Designing a minibinder against the biopolymer transporter ExbD

The target is ExbD from an Acidobacteriota bacterium, possibly a single domain of it: MRNRQQSQQSRTIVIQIVWTTNGQPPALKINQENVRWEDLETRLAEIYLKRAEKVAFVRGDADVDFQYVADVIDVAHHAGVERIGLLTEQPESGGE

The starting design is a minibinder of 89 residues: MNNVSEELLSEVLKEIIELLKKKLGVIAEEEEEGYVKLRGKDFIMRFRKKKNRLVLIIPTEISYEQVKVLKKVLKLGKERGVEVVIRPQ

This is the structural model for those sequences.
Amino acid sequence: MRNRQQSQQSRTIVIQIVWTTNGQPPALKINQENVRWEDLETRLAEIYLKRAEKVAFVRGDADVDFQYVADVIDVAHHAGVERIGLLTEQPESGGE
Amino acid sequence: MNNVSEELLSEVLKEIIELLKKKLGVIAEEEEEGYVKLRGKDFIMRFRKKKNRLVLIIPTEISYEQVKVLKKVLKLGKERGVEVVIRPQ
């Protein structure tokens, strides 16, 4: 009798955008695994091929320009992500 | 970005508001204490001048269509020489 393969991975995908240095693009992680910008779409497509829910969360460090967040979301959409939630590390009000 | 005039900031702010209204279907616009609240069918965005930049506050759950429009907002700011900061609520 064959057992079905059981997933051991988290059901939540979080794409982290990690600030590095001025004038350089930020680093990226998918659930704690480093990924290069040029590999992001392929890696996400492989992940979402296996999933029924096409939901991702995106977290950018403070000081990461929104252009990079938008670029990540654009790539994620092309990889099959349908819904994007934005996360923050510092939820305290800044009056902005 | 020093010396961005108040007139330029006001012009670009209005241009961006019209872009958001046209592309995202804003149904209400309210002005409150130096910012503009834009209400759509299922979202609220807030837009204001702060020093020599424009700040746009967006929902934490966003659609791809909203992101495409936000990229146009960033492009318009760059073309006009005005910094636009976009951040989630």

The site combines a helix and a strand of the target. The helix presents hydrophobic Phe66, Ala70 and Ile73 among polar Gln67, Asp71, Asp74 and His77, and the strand runs from Arg83 to Leu87. The starting binder lays its second helix against the target helix, while its loop residues Thr60 and Ile62 make backbone hydrogen bonds with the strand.

All structures and binding effects described here are inferred by computation, and none is measured. Each step makes substitutions in the parent sequence, meaning the best binder design so far.

Step 1. What does Glu61Val/Arg87Lys do to the starting design?

Prediction: The variant is predicted to bind far more weakly. Binder Glu61, in the loop, forms a salt bridge with target Arg83, whereas valine only grazes target Arg83, Ile84 and Gly85. Neither residue at binder position 87 keeps a hold on the target, so the lost negative charge is the likelier cause.

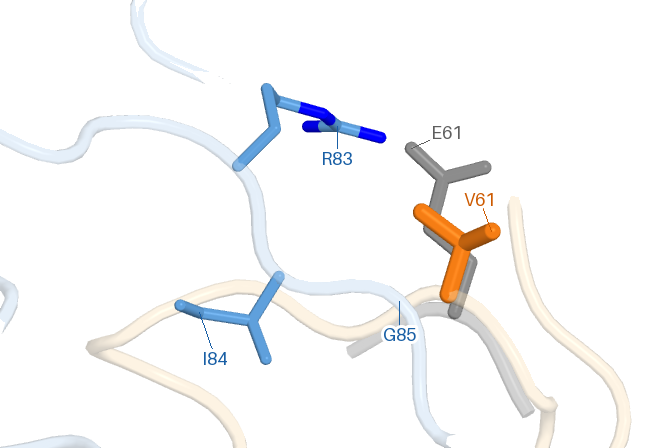
Glu61Val beside target Arg83, Ile84 and Gly85, with the old side chain gray, the new one orange and target residues blue. Here and below, any dashes link polar atoms that lie close in one sampled model; the description keeps to bonds found in a majority of the models.

Step 2. How does Ile57Leu/Ile62Leu compare with the parent sequence?

Prediction: It comes out behind. Binder Ile62 rests against target Ile73 and Leu86. Leucine keeps the Leu86 contact and the backbone bond to target Ile84 but loses Ile73. With binder position 57 making no lasting contact, this suggests that side-chain shape matters at 62.

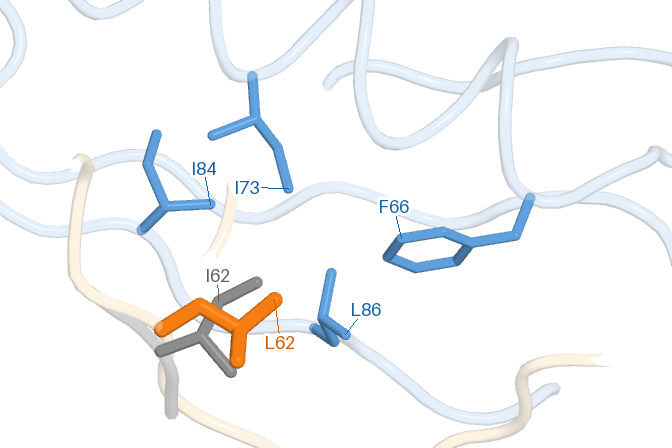
Ile62Leu among target Phe66, Ile73, Ile84 and Leu86.

Step 3. What follows from Leu70Phe/Arg87Leu?

Prediction: The result is a poorer predicted binder. Position 70, in the binder's second helix, meets target Phe66 as either leucine or phenylalanine, and binder position 87 stays unengaged. The larger ring may fit less comfortably, though the contacts alone do not explain the decline.

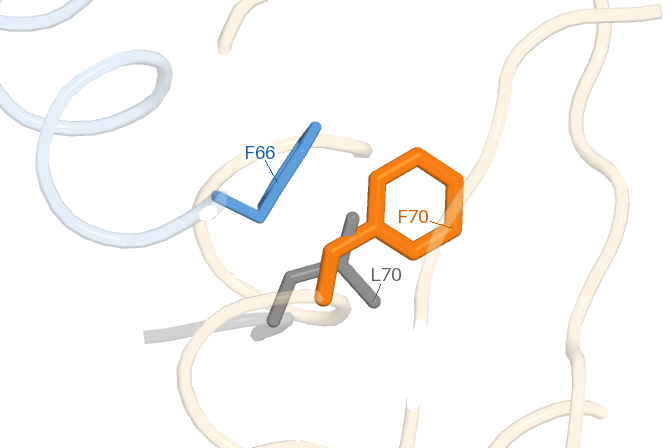
Leu70Phe next to target Phe66.

Step 4. How does the design fare with Ile57Lys/Ile86Tyr?

Prediction: Weaker binding is predicted. Tyrosine at 86, in the binder's fifth strand, lies against target Phe66 as isoleucine does, and Lys57 in the fourth strand finds no steady partner. A bulkier, more polar group may suit that hydrophobic spot less well, but neither substitution is tested alone.

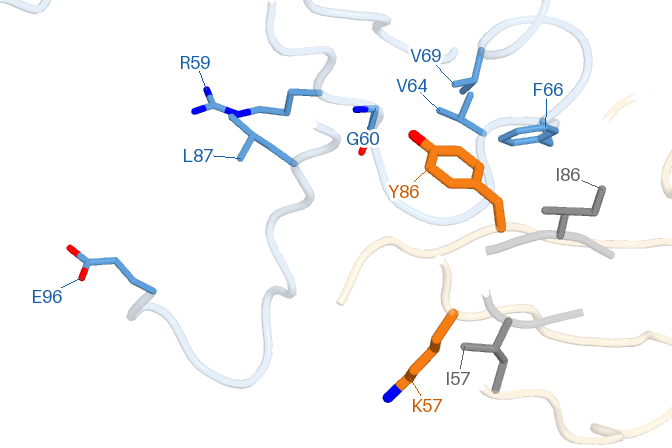
Ile86Tyr and Ile57Lys with target residues including Val64, Phe66, Val69, Leu87 and Glu96.

Step 5. What is the effect of Arg48Leu/Tyr64Ser?

Prediction: This pair comes out behind in the prediction. Tyr64, in the binder's second helix, covers target Asp74 and His77, while the small serine reaches only His77. Position 48, in the binder's third strand, has no stable contact either way, so the loss of the ring's broad surface is the more plausible reason.

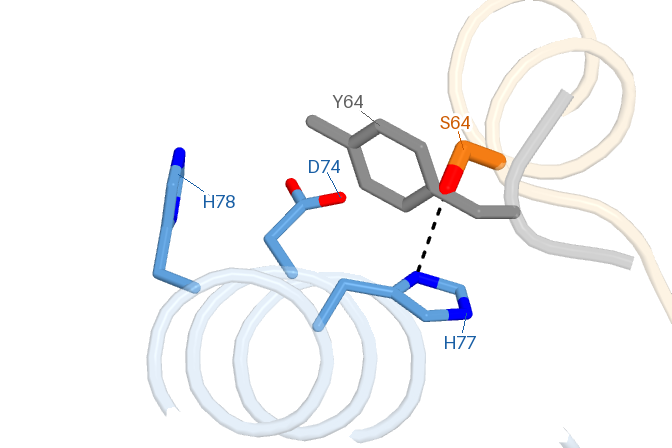
Tyr64Ser near target Asp74, His77 and His78.

Step 6. Where does Glu61Gln/Arg87Gly leave the design?

Prediction: It is a much poorer predicted binder. Glutamine is about the size of glutamate but neutral, and the salt bridge to target Arg83 gives way to glancing contact with the target strand. Binder Gly87 makes no steady contact and could loosen its own strand. Together with step 1, this points toward a preference for negative charge at binder position 61.

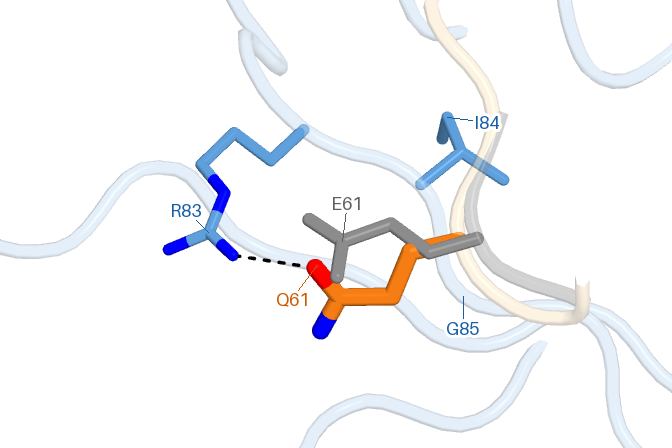
Glu61Gln alongside target Arg83, Ile84 and Gly85.

Step 7. What happens with Arg48His/Lys78Tyr?

Prediction: The variant is expected to bind more weakly. Neither binder position, 48 in the third strand or 78 in the second helix, engages the target consistently before or after. The contacts leave this result unexplained.

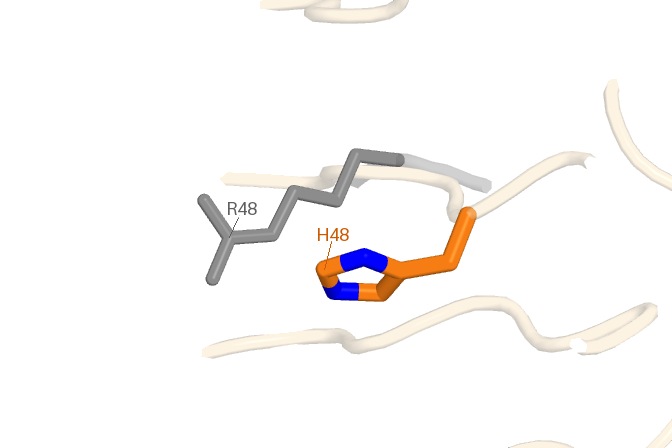
Arg48His, with the old binder overlaid on the new pose and no target residue near enough to draw.

Step 8. How does Ile57Pro/Ile62Thr turn out?

Prediction: It falls far behind in the prediction, and no reliable bound arrangement emerges. Threonine puts a hydroxyl where binder Ile62 meets the hydrophobic target residues Ile73 and Leu86. Proline, which lacks a backbone amide hydrogen, may distort the binder's fourth strand. Either could be responsible.

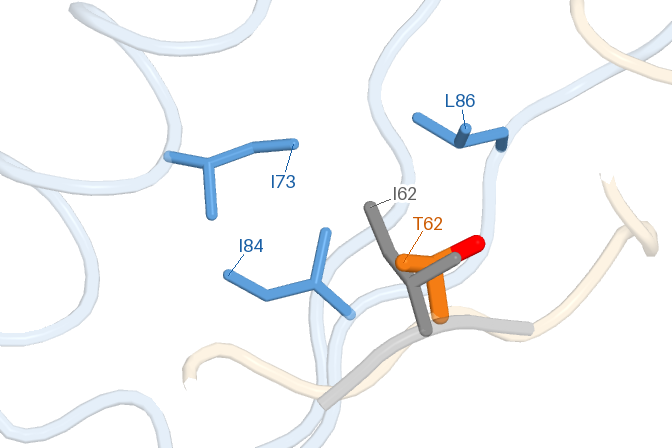
Ile62Thr with target Ile73, Ile84 and Leu86.

Step 9. What does Ile57Arg/Ile58Val do?

Prediction: The variant is predicted to bind more tightly and becomes the parent sequence. In the binder's fourth strand, Ile58 presses against target Phe66 and Leu86, whereas the shorter valine only brushes Leu86. Binder Arg57 gains no steady partner, so the contacts do not account for the gain. A charged side chain may simply suit position 57, although the variant carrying Lys57 in step 4 comes out behind.

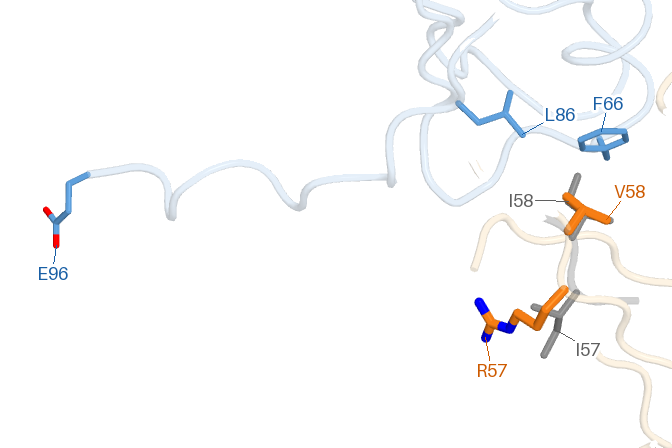
Ile58Val and Ile57Arg with target Phe66, Leu86 and Glu96.

Step 10. How does Pro59Ala/Leu70Val compare with this parent sequence?

Prediction: Much weaker binding is predicted, and the binder cannot be placed with confidence. In the parent sequence, loop residue Pro59 lightly touches target Leu86, and Leu70 sits against target Phe66. Removing proline may relax the loop that pairs with the target strand, and valine is a poorer helix former than leucine. The two effects cannot be separated.

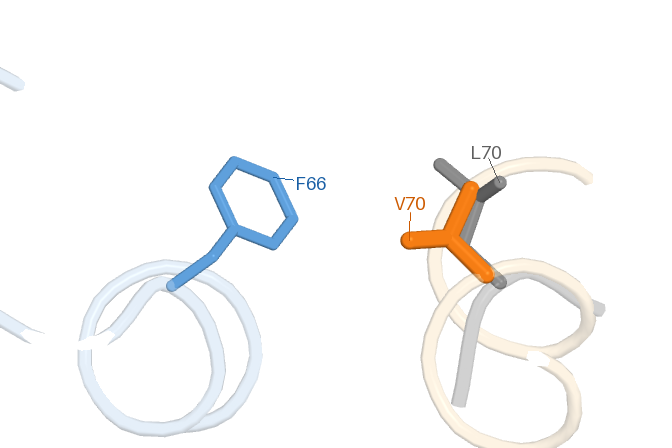
Leu70Val beside target Phe66.

Step 11. What comes of Tyr35Trp/Lys71Arg?

Prediction: This is a better predicted binder, and both substitutions are carried forward. Lys71, in the binder's second helix, touches target Ala70 and forms a salt bridge with target Asp74. Arginine keeps these, adds packing and a salt bridge with target Asp71, and hydrogen bonds to the backbone of target Ala70. Its broad guanidinium group appears well suited to this acidic patch.

Trp35, in the binder's second strand, also reaches target Glu96, where tyrosine has no steady contact, and binder Lys78 gains a hydrogen bond to target Gln67. The credit therefore belongs to the pair.

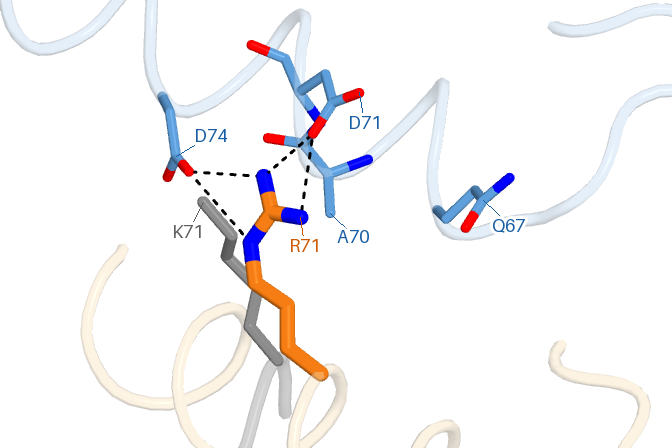
Lys71Arg facing target Gln67, Ala70, Asp71 and Asp74.

Step 12. What is the outcome of Tyr64Phe/Leu70Ala?

Prediction: It comes out ahead in the prediction and becomes the parent sequence. Binder Tyr64 by now leans only on target His77, whereas phenylalanine also contacts target Ile73, Glu82 and Ile84. Shedding the hydroxyl may let the ring settle between the target's helix and strand. The binder's new Ala70 still touches target Phe66, and this small, helix-friendly residue may contribute too. Elsewhere, binder Val55 comes to rest on target Glu96, and binder Arg57 hydrogen bonds to that residue's backbone.

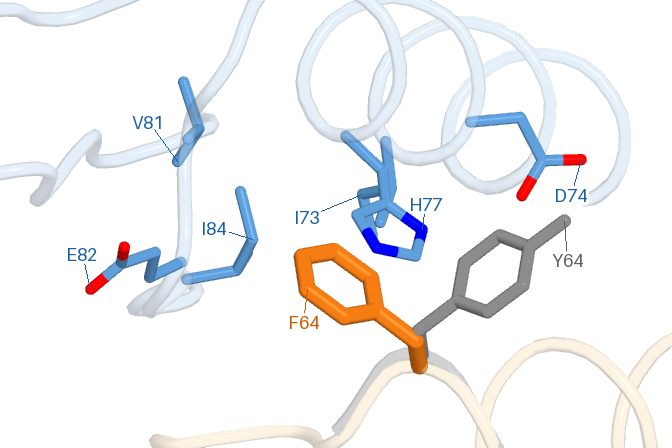
Tyr64Phe among target Ile73, Asp74, His77, Val81, Glu82 and Ile84.

Step 13. How does the design respond to Ile62Glu/Val85Thr?

Prediction: It becomes a far poorer predicted binder, with no trustworthy model of the complex. Binder Ile62 nestles against target Ile84 and Leu86 in the parent sequence, and burying a carboxylate there would probably be costly. Binder Val85 only skims target Glu96, making its replacement the less likely cause.

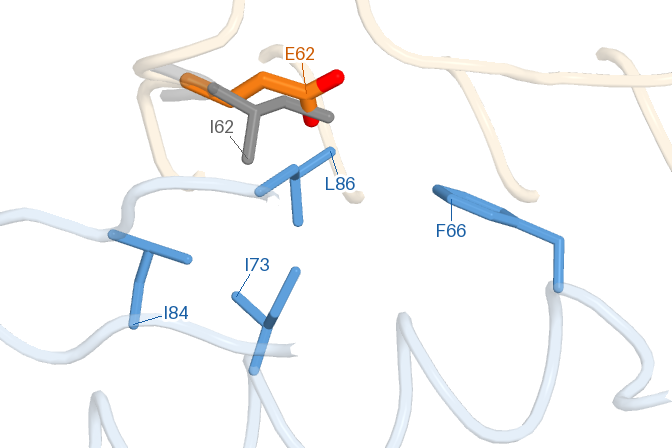
Ile62Glu with target Phe66, Ile73, Ile84 and Leu86.

Step 14. What results from Lys50His/Thr60Ala?

Prediction: Predicted binding is about the same, and the parent sequence stays. Binder Ala60 preserves threonine's hydrogen bond to target Leu86, which runs between backbones and needs no hydroxyl. Lys50, in the binder's third strand, bonds to the backbone of target Gly95 and lies against target Glu96, while histidine scarcely reaches either. Binder Arg87 also loses a hydrogen bond to the backbone of target Ala62. These outlying contacts seem to contribute little.

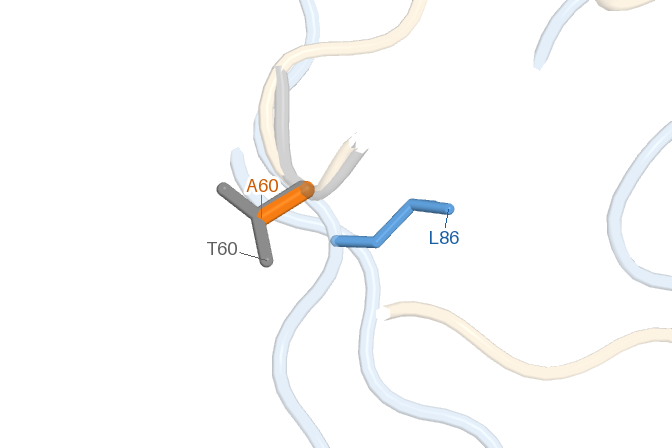
Thr60Ala next to target Leu86.

Step 15. Where does Glu61Asp/Leu74Trp stand?

Prediction: It comes out roughly level in the prediction and is not adopted. The shorter Asp61 gives up the salt bridge to target Arg83 and only grazes target Ile84, while binder Ile62 loses its backbone bond to Ile84. In the binder's second helix, Trp74 keeps leucine's contacts with target Phe66 and Gln67 and adds target Asp65. Tryptophan may offset the losses, or retaining a negative charge at 61, unlike in steps 1 and 6, may be enough without a direct salt bridge.

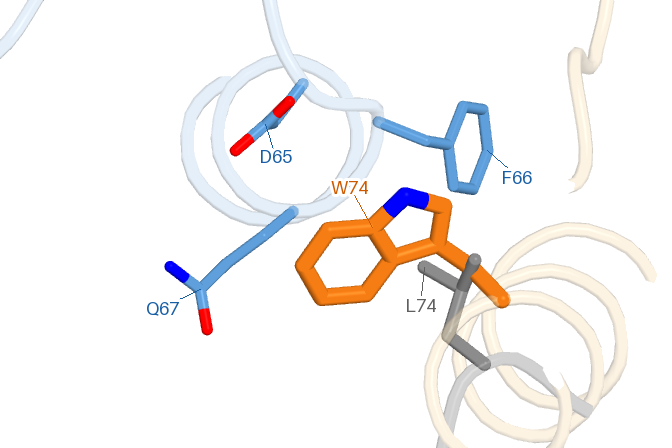
Leu74Trp near target Asp65, Phe66 and Gln67.

Step 16. What is the effect of Phe64Lys/Arg71Leu?

Prediction: The variant is predicted to bind much more weakly. Of the ring's target partners, binder Lys64 retains only His77. Binder Leu71 touches target Gln67 and Ala70 but cannot reproduce arginine's hydrogen bond or its salt bridges to target Asp71 and Asp74. Binder Ile62 also stops packing against target Ile84. Losing hydrophobic contact and charge pairing together plausibly explains the size of the drop.

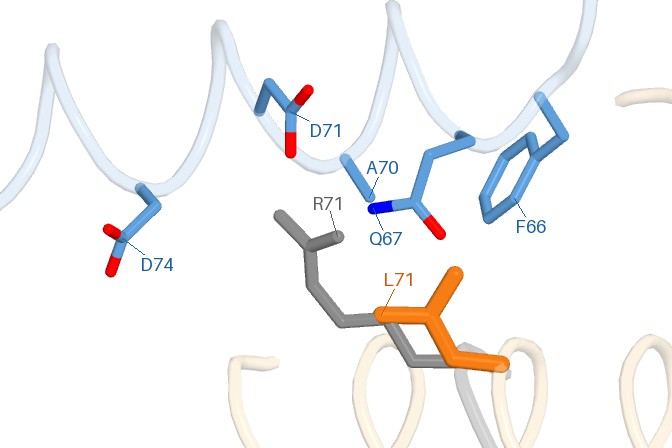
Arg71Leu facing target Phe66, Gln67, Ala70, Asp71 and Asp74.

Step 17. How does Ile62Ala/Arg87Pro fare?

Prediction: It lands far behind, with no dependable placement on the target. Alanine is probably too small to fill the space that binder Ile62 occupies against target Ile84 and Leu86. Proline removes the arginine that bonds to the backbone of target Ala62 and may also disrupt the binder's fifth strand.

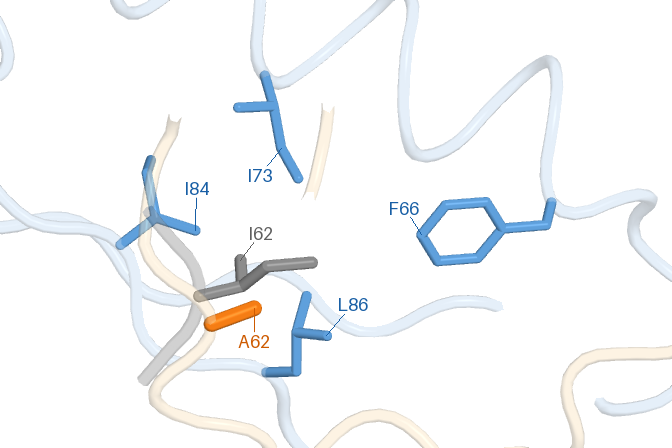
Ile62Ala with target Phe66, Ile73, Ile84 and Leu86, the variant overlaid on the earlier design's pose.

Step 18. What follows from Arg48Gln/Phe64Val?

Prediction: Computed binding is weaker. Binder Val64 holds on to target His77 but misses Ile73, Glu82 and Ile84, suggesting that this position needs size as well as hydrophobicity. Binder Gln48 loses arginine's faint touch on target Gly95. The links from binder Val55 and Arg57 to target Glu96, and from binder Arg87 to target Ala62, also disappear.

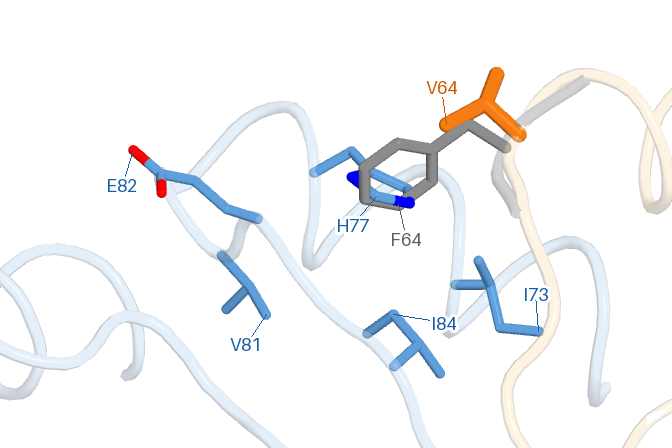
Phe64Val among target Ile73, His77, Val81, Glu82 and Ile84.

Step 19. What happens with Phe64His/Ile86Thr?

Prediction: The pair gives a poorer predicted binder. Histidine keeps a ring at binder position 64, but a smaller, more polar one that contacts only target His77. Binder Thr86 still meets target Phe66, as isoleucine does. Both substitutions bring polarity to hydrophobic surfaces, and either may carry the cost.

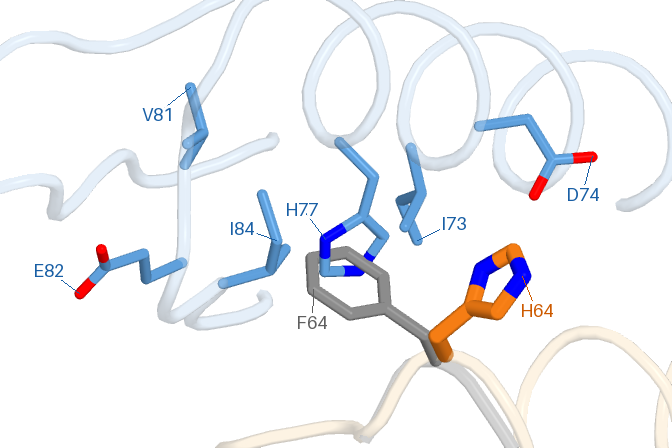
Phe64His with target Ile73, Asp74, His77, Val81, Glu82 and Ile84.

The best design overall is the one from step 12, carrying Tyr35Trp/Ile57Arg/Ile58Val/Tyr64Phe/Leu70Ala/Lys71Arg. It comes out far ahead of the starting design in the prediction, and its interface is modelled with confidence.

Its sequence is: MNNVSEELLSEVLKEIIELLKKKLGVIAEEEEEGWVKLRGKDFIMRFRKKKNRLVLRVPTEISFEQVKVARKVLKLGKERGVEVVIRPQ

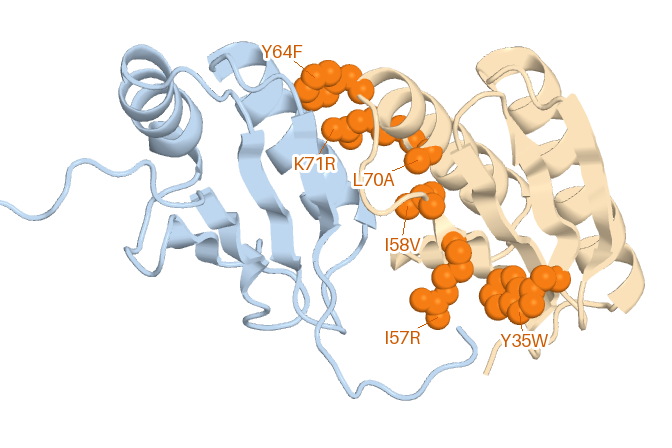
The whole final complex, with the target pale blue, the binder pale orange and the side chains that differ from the start shown as orange spheres.

Along the target strand, the predictions favor a binder loop that pairs backbone to backbone with target Ile84 and Leu86. Isoleucine is preferred at binder position 62, since variants with leucine, threonine, glutamate or alanine all fall behind, though each carries a second substitution. Binder position 61 favors an acidic residue near target Arg83, and position 60 appears to accept alanine as well as threonine.

Along the target helix, the predictions favor phenylalanine at binder position 64, reaching target Ile73, His77 and the neighboring strand, and arginine at 71, bridging target Asp71 and Asp74. Around target Phe66, they favor nonpolar binder residues: a small alanine at 70, leucine or possibly tryptophan at 74, and isoleucine at 86. Contacts with target Gly95 and Glu96 look less decisive.

With the caution that all substitutions come in pairs, the predictions argue against a neutral residue at binder position 61, small or polar replacements at 62 and 64, phenylalanine or valine at 70, leucine at 71, hydroxyl-bearing side chains at 86, proline in the binder's strands, and removal of Pro59 from its loop.